The starting design was an 88-residue minibinder that sat with its second and third helices against UPF0102 protein LBL_1651, from Leptospira borgpetersenii serovar Hardjo-bovis.

Target sequence: MSRFKKIKGDEGESIASDFLISIGHEILKRNYRFLYCEIDIISIKEEVLYFSEVKFWKEFESFDPRFTFNFAKQTRMRKAASGFLSENLSLQNHFVSFCLVSINEKKGCEYYPDLF

Starting binder: SLMMHFRNFFRYYRQLQKAMKAYAADRDDDIKGEISDLFILQQVQPLKIHRLLKQKAAAGDHDNLPENIPLPKDAIQLFKDARAKFNQ

Folding the sequences together gives this model.
Amino acid sequence: MSRFKKIKGDEGESIASDFLISIGHEILKRNYRFLYCEIDIISIKEEVLYFSEVKFWKEFESFDPRFTFNFAKQTRMRKAASGFLSENLSLQNHFVSFCLVSINEKKGCEYYPDLF
Amino acid sequence: SLMMHFRNFFRYYRQLQKAMKAYAADRDDDIKGEISDLFILQQVQPLKIHRLLKQKAAAGDHDNLPENIPLPKDAIQLFKDARAKFNQ
Repeated sequence: MSRFKKIKGDEGESIASDFLISIGHEILKRNYRFLYCEIDIISIKEEVLYFSEVKFWKEFESFDPRFTFNFAKQTRMRKAASGFLSENLSLQNHFVSFCLVSINEKKGCEYYPDLF
Repeated sequence: SLMMHFRNFFRYYRQLQKAMKAYAADRDDDIKGEISDLFILQQVQPLKIHRLLKQKAAAGDHDNLPENIPLPKDAIQLFKDARAKFNQ
């Protein structure tokens, strides 16, 4: 079991939340669950809802954010987004973006919106 | 490419309308799940179009802009109309 997975818990999500706030997002929910599906952070900026996964980055250029989201993961994230919108009817007409926040060992963040 | 996102937008919208008609005739849970997924896909495509248009404008590249683009506001209205009908 990787040590970076343990660091990803509460501390990683707090780092990612602070980063998103610093670039203008408002955090709406953390650790949202709908059935078997999870979204680490749900945030809003302007008219876009962002559904984000948080991941610690271990290596620079060997990591491709597109490989974080295989088809099954994409399907689960879309289902969770649909669940969130069903519980928040005033937000059903916002645009949606599926994102990754990657945290390196120095707690720097890289942000990858609109992945799928 | 921008044209790919417009084609996906129209394809998903047509699939959504077809699925909504099928659900009205037969309230199958599998069709309901498909409609939910199509709504999410419909909420993603206009954003991608909008951001690509802004990127091209910022770069001064106005080449190959399609005519009769469903603008972000028009796309939002199509969402609103379809979702309101589905929720009836």

Helix 2 made most of the contacts. It ran from a target helix bearing R78 and S82, across strands bearing V48, F95, V96 and F98, to the target's D114. Helix 3 lay beside it, meeting target Q92, N93 and F95.

All the structures and outcomes here were predicted by computation, and none was measured. Each step mutated the best design so far, called the reference, and was compared with it.

## Step 1: V44M and L47D

Binder V44 rested against target V96 and F98, and binder L47 against target V48 and F95. With V44M and L47D, the complex was predicted to be far less stable, and the starting design remained the reference.

No reliable pose emerged. Burying a charged aspartate among nonpolar side chains was probably costly, though the longer methionine may also have fitted poorly.

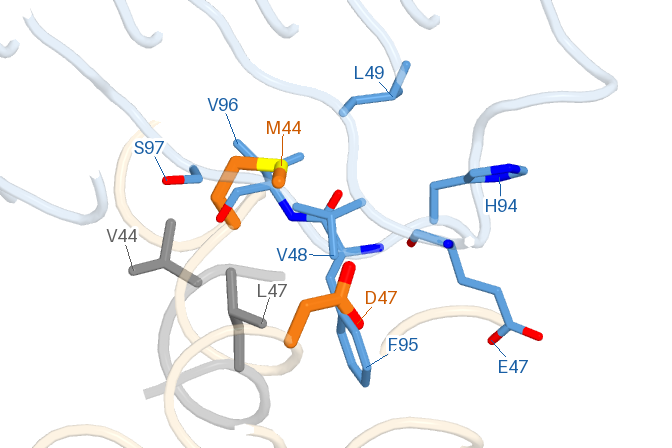
V44M and L47D overlaid on the reference pose near target V48, F95 and V96, with old side chains gray, new ones orange and target residues blue. Only one of the repeated predictions is pictured each time, with dashes for its possible hydrogen bonds; a bond that most other predictions lack is treated as absent in the text.

## Step 2: P46I and R83M

Binder P46 touched target F95, while R83, on helix 3, lay against target Q92 and hydrogen-bonded to its backbone. In the model, P46I and R83M made the binder less sticky, so neither was kept.

I46 still met target F95, but M83 had no lasting contact, and binder Q43 lost its backbone hydrogen bond to target V96. Methionine's inability to replace arginine's hydrogen bond was a plausible cause, though it was not tested alone.

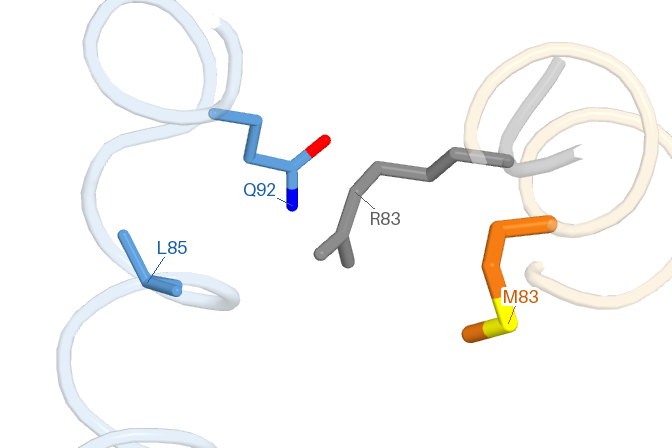
R83M beside target L85 and Q92.

## Step 3: V44E and I76Y

V44E put a charge where valine had met target V96 and F98, and I76Y enlarged a helix 3 residue touching target F95. This binder was expected to bind far less avidly than the reference and was dropped.

Its placement was uncertain. Glutamate may have been stranded on a nonpolar surface, or tyrosine may have crowded the target's F95.

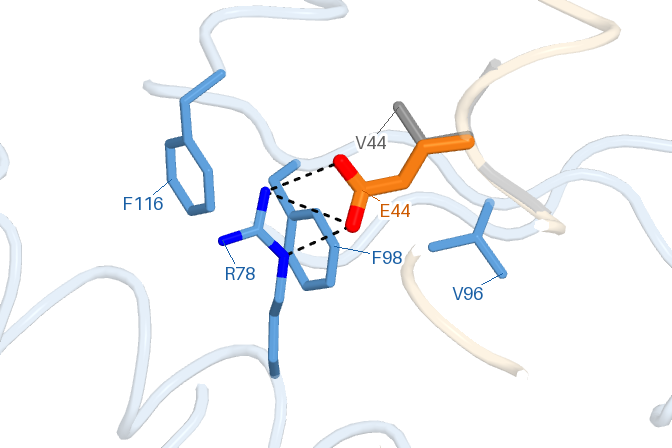
V44E among target R78, V96, F98 and F116.

## Step 4: D37E and I40T

Binder D37 formed a salt bridge with target R78, and binder I40 nestled among target R78, A81, S82 and F98. As modelled, the D37E and I40T variant engaged the target much less strongly, leaving the reference unchanged.

There was no dependable pose to inspect. Since glutamate kept the negative charge, the likelier culprit was threonine, smaller and more polar than the isoleucine it replaced.

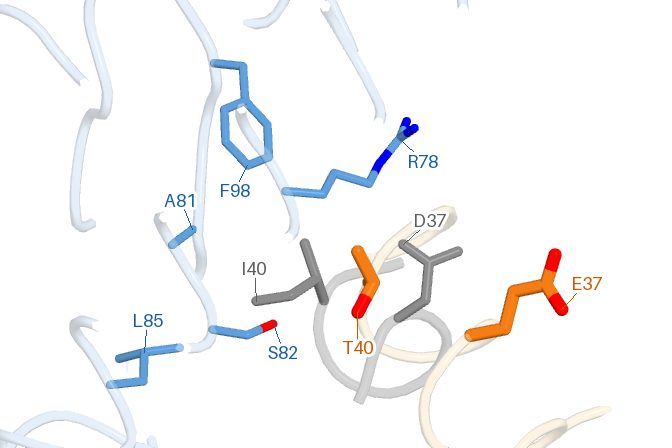
I40T and D37E near target R78, A81, S82 and F98.

## Step 5: G33D and H50R

Neither G33 nor H50, both on binder helix 2, had a consistent contact with the target. Against the reference, the G33D and H50R variant was predicted to be much the stronger binder, and it became the new reference.

D33 formed a salt bridge with target K79, while R50 still had no stable partner. The new charge pair seemed the natural explanation, although an indirect contribution from the arginine could not be excluded.

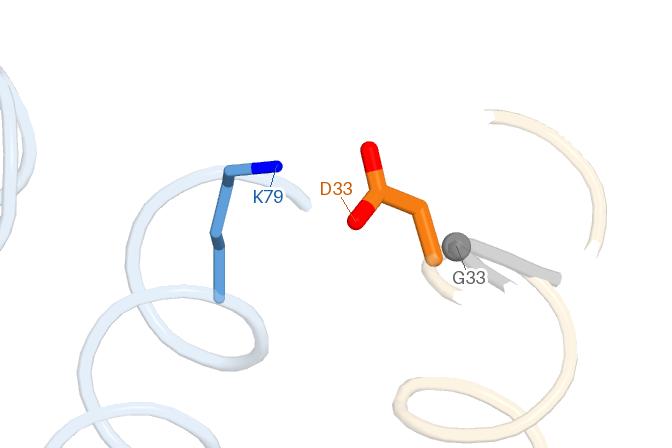
G33D beside target K79.

## Step 6: S36D and P72F

Binder S36 made a backbone hydrogen bond to target S82, and P72, on helix 3, had no regular contact. Once the binder acquired S36D and P72F, the computed complex was more stable, and both mutations were carried forward.

D36 kept the backbone bond, and F72 just grazed target F95. Binder R50 now leaned on F95 too, and a hydrogen bond from binder R51 to target Y50, present at the start, reappeared. Binder K48 eased away from target F116. Better coverage of F95 may have helped, as may extra negative charge near the target's R78 and K79.

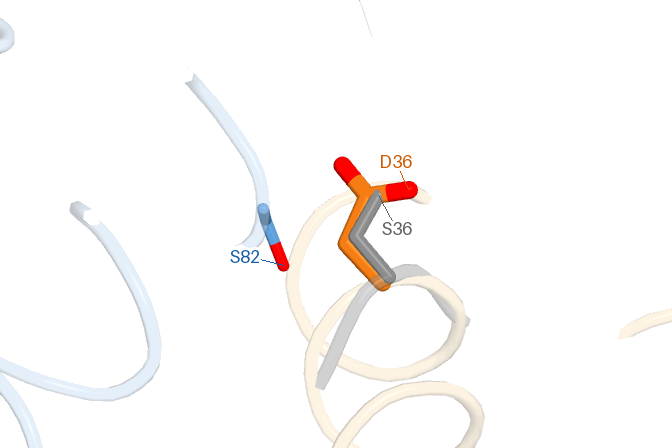
S36D beside target S82.

## Step 7: D36K and I40T

D36K reversed the charge of the residue bonded to target S82, and I40T shrank the side chain lodged among target R78, A81, S82 and F98. In the prediction, the pair left the binder far less sticky, and it was discarded.

The model could not place this variant reliably. I40T had now appeared in two large losses, which cast suspicion on it, but lysine could also have been repelled by the target's R78 and K79.

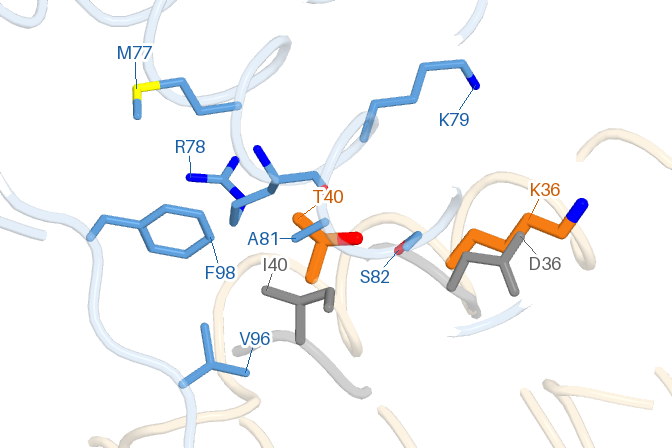
I40T and D36K overlaid on the reference pose near target R78, K79, A81, S82 and F98.

## Step 8: D36N and L47A

Binder D36 bonded through its backbone to target S82, and binder L47 covered target V48, F95 and S97. With D36N and L47A, the binder was expected to bind far less avidly, so the reference stayed.

Both new residues touched the target only lightly. Binder D33 and D37 lost their salt bridges to target K79 and R78, although binder R50 gained one with target E46, and binder K48 and R51 settled against target D114 and P113, respectively. Helix 2 may have shifted away from the target's basic patch, but either mutation could have been responsible.

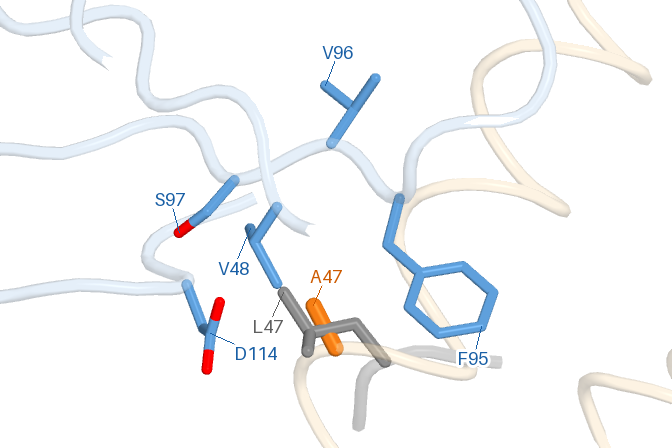
L47A among target V48, F95, V96, S97 and D114.

## Step 9: K48R

Binder K48 only brushed target D114 and F116. In the calculation, the K48R variant engaged the target about as strongly as the reference did, and it was not adopted.

R48 lay against target F116 and hydrogen-bonded to the backbone there and at D114. These added contacts did not explain the unchanged result.

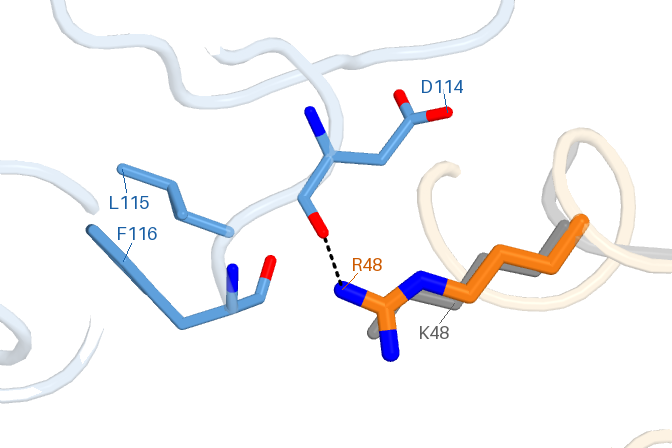
K48R beside target D114, L115 and F116.

## Step 10: L41G and R50K

Binder L41 rested on target R78, and binder R50 on target F95. Compared with the reference, the L41G and R50K variant was predicted to be the weaker binder and was set aside.

K50 kept the contact with F95, but G41 hardly reached R78. Binder D36 lost its bond to target S82, and binder D37 traded its packing on R78 for a backbone hydrogen bond. Glycine, which lacks a side chain and tends to loosen helices, was the more likely cause.

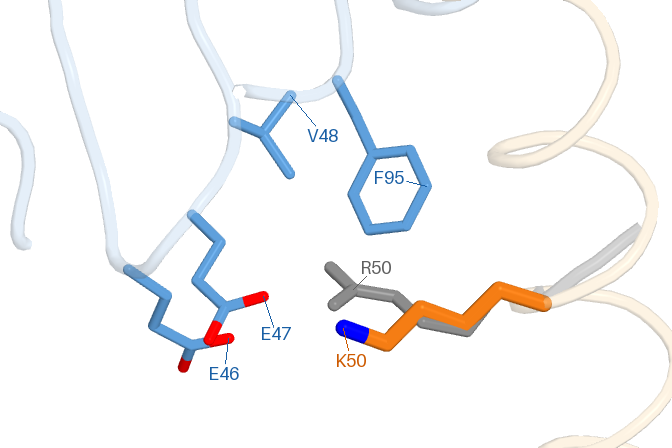
R50K near target E46, V48 and F95.

## Step 11: F79L and R83W

On binder helix 3, F79 lay against target N93, and R83 hydrogen-bonded to the backbone of target Q92. With F79L and R83W in place, the complex was predicted to be far less stable, and neither was retained.

No trustworthy pose was found. A rigid tryptophan probably could not reproduce arginine's reach to the backbone, and leucine may have covered N93 less well.

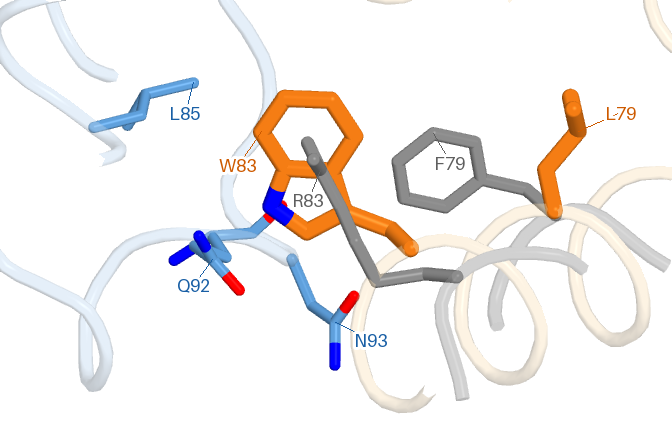
R83W and F79L overlaid on the reference pose near target L85, Q92 and N93.

## Step 12: R50Y

The binder's R50 lay against target F95. As computed, R50Y made the binder neither noticeably more nor less sticky, so arginine stayed.

The tyrosine only skimmed F95, suggesting that close packing from this position contributed little.

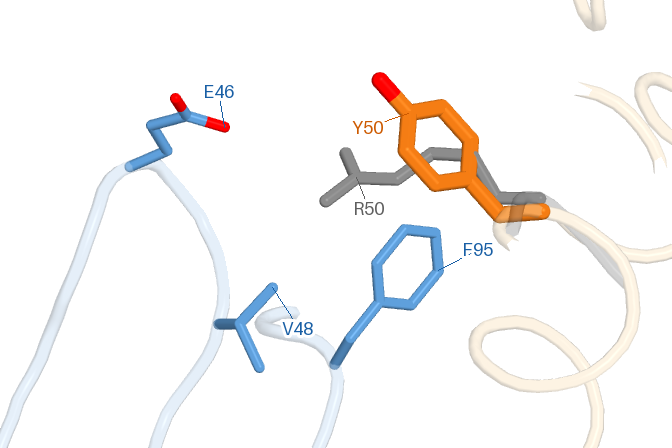
R50Y near target E46, V48 and F95.

## Step 13: D37N and L41H

Binder D37 and L41 both pressed against target R78, with D37 also forming a salt bridge. The binder with D37N and L41H was expected to bind about as avidly as the reference, which was kept.

N37 only grazed target R78 and S82, while H41 still rested on R78. The salt bridge was apparently dispensable, unless histidine made up for its loss.

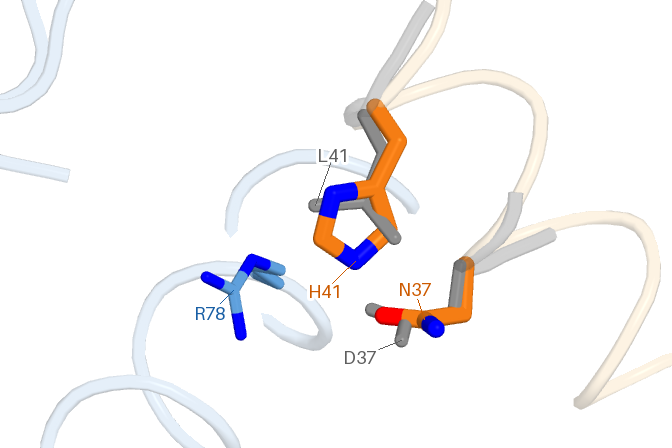
D37N and L41H beside target R78.

## Step 14: L47Q and R51K

Binder L47 sat on target V48, F95 and S97, while binder R51 hydrogen-bonded to target Y50 and formed a salt bridge with target D114. The L47Q and R51K variant engaged the target far less strongly in the model and went no further.

Its pose was unresolved. Glutamine's amide probably suited the largely nonpolar patch poorly, and lysine may have been unable to replace arginine's broad, hydrogen-bonding tip.

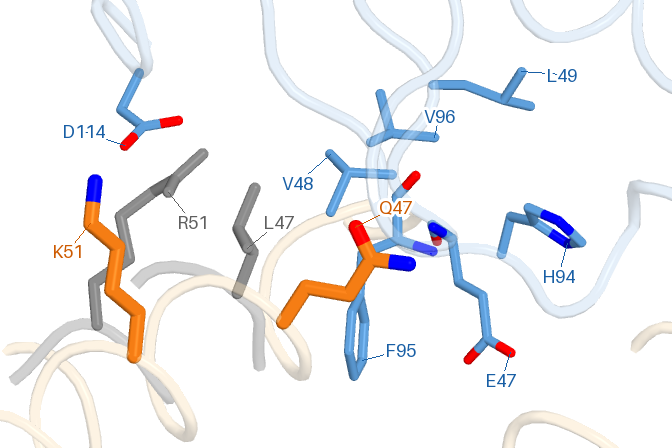
L47Q and R51K overlaid on the reference pose near target V48, F95 and D114.

## Step 15: R51M and F79N

R51M removed the charge from the residue linking target Y50 and D114, and F79N removed the ring lying on target N93. Next to the reference, this variant was predicted to be a far weaker binder and was rejected.

M51 kept only a faint contact with D114, as did N79 with N93, and binder L47 drew away from target S97. Losing arginine's polar bonds and losing the ring's packing could each have contributed.

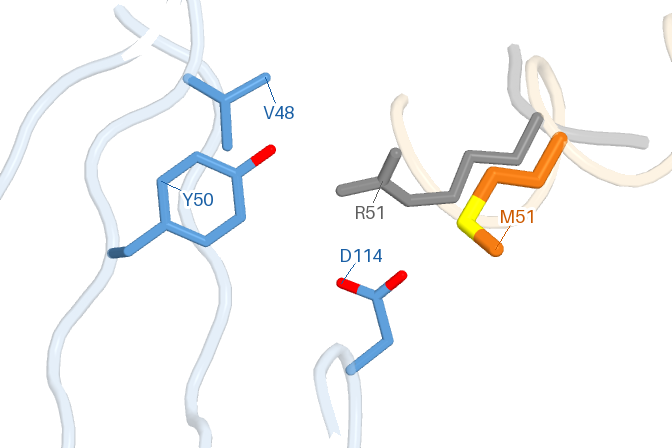
R51M near target V48, Y50 and D114.

## Step 16: D36Y and R51K

Binder D36 made its backbone bond to target S82, and binder R51 held target Y50 and D114. Given D36Y and R51K, the modelled complex was less stable, so the reference stood.

Y36 preserved the backbone bond, but K51 scarcely reached D114 and made neither the salt bridge nor the hydrogen bond. Positive charge alone seemed insufficient at position 51, though removing the acid at 36 may also have mattered.

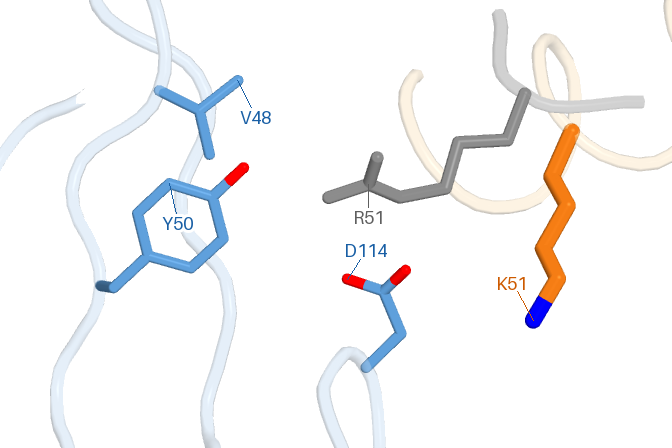
R51K near target V48, Y50 and D114.

## Step 17: P46L

P46 sat within binder helix 2, against target F95. In the prediction, P46L rendered the binder stickier, and this variant became the reference.

L46 kept that contact, binder F72 settled more fully onto F95, and binder R50 hydrogen-bonded to the backbone of target E46. Leucine favors helices far more than proline and probably improved the local fit. Binder Q43 lost its backbone bond to target V96, as in step 2, so that earlier decline more likely came from R83M or isoleucine's different shape.

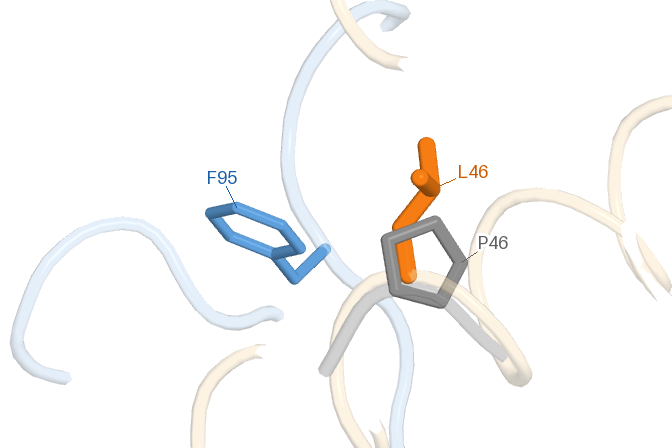
P46L beside target F95.

## Step 18: L47A and I76V

Binder L47 lay across target V48, F95 and S97, and binder I76 also met F95. Carrying L47A and I76V, the binder was expected to bind about as avidly as the reference, and neither mutation was kept.

V76 still reached F95, while A47 lightly touched target F95, V96 and D114. Binder Q43 regained its backbone bond to target V96, and binder K48 and R51 gained packing on target D114 and P113, respectively. These adjustments may have offset the smaller side chains. The large loss in step 8 therefore probably depended on D36N or on the proline then at position 46.

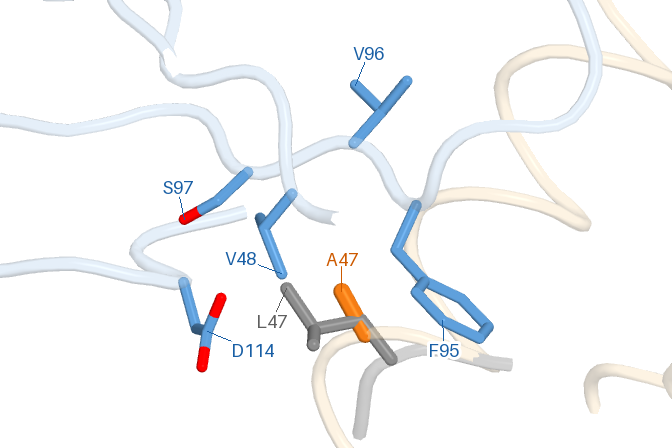
L47A near target V48, F95, V96, S97 and D114.

## What this target wants

The best design came from step 17. It carried G33D, S36D, P46L, H50R and P72F, and was predicted to bind far better than the start.

Final binder: SLMMHFRNFFRYYRQLQKAMKAYAADRDDDIKDEIDDLFILQQVQLLKIRRLLKQKAAAGDHDNLPENIPLFKDAIQLFKDARAKFNQ

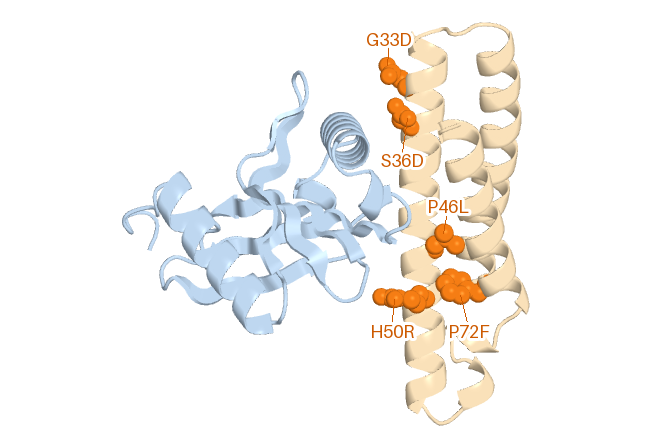
The whole final complex, with the target pale blue, the binder pale orange and side chains that differ from the start as orange spheres.

The predictions favored a nonpolar center, with binder I40 and V44 against target F98 and its neighbors, and binder L46, L47, F72 and I76 around target F95. Leucine in place of proline at 46 was the only gain traced to a single mutation. Smaller nonpolar residues at 47 and 76 were tolerated together once L46 was present. Every variant with a polar or charged residue at 40, 44 or 47 fared far worse, though each also carried a second mutation.

Around that center, the predictions favored aspartates at binder 33 and 36, near the target's basic helix, and arginine at binder 51 to join target Y50 and D114. On helix 3, they favored phenylalanine at 79 against target N93 and arginine at 83 for the backbone of target Q92. The paired mutations suggested avoiding replacements for D36, F79 or either of these arginines, along with glycine at 41. Binder positions 37, 48 and 50 were more forgiving, as a contact could be gained or lost there with little change in predicted binding.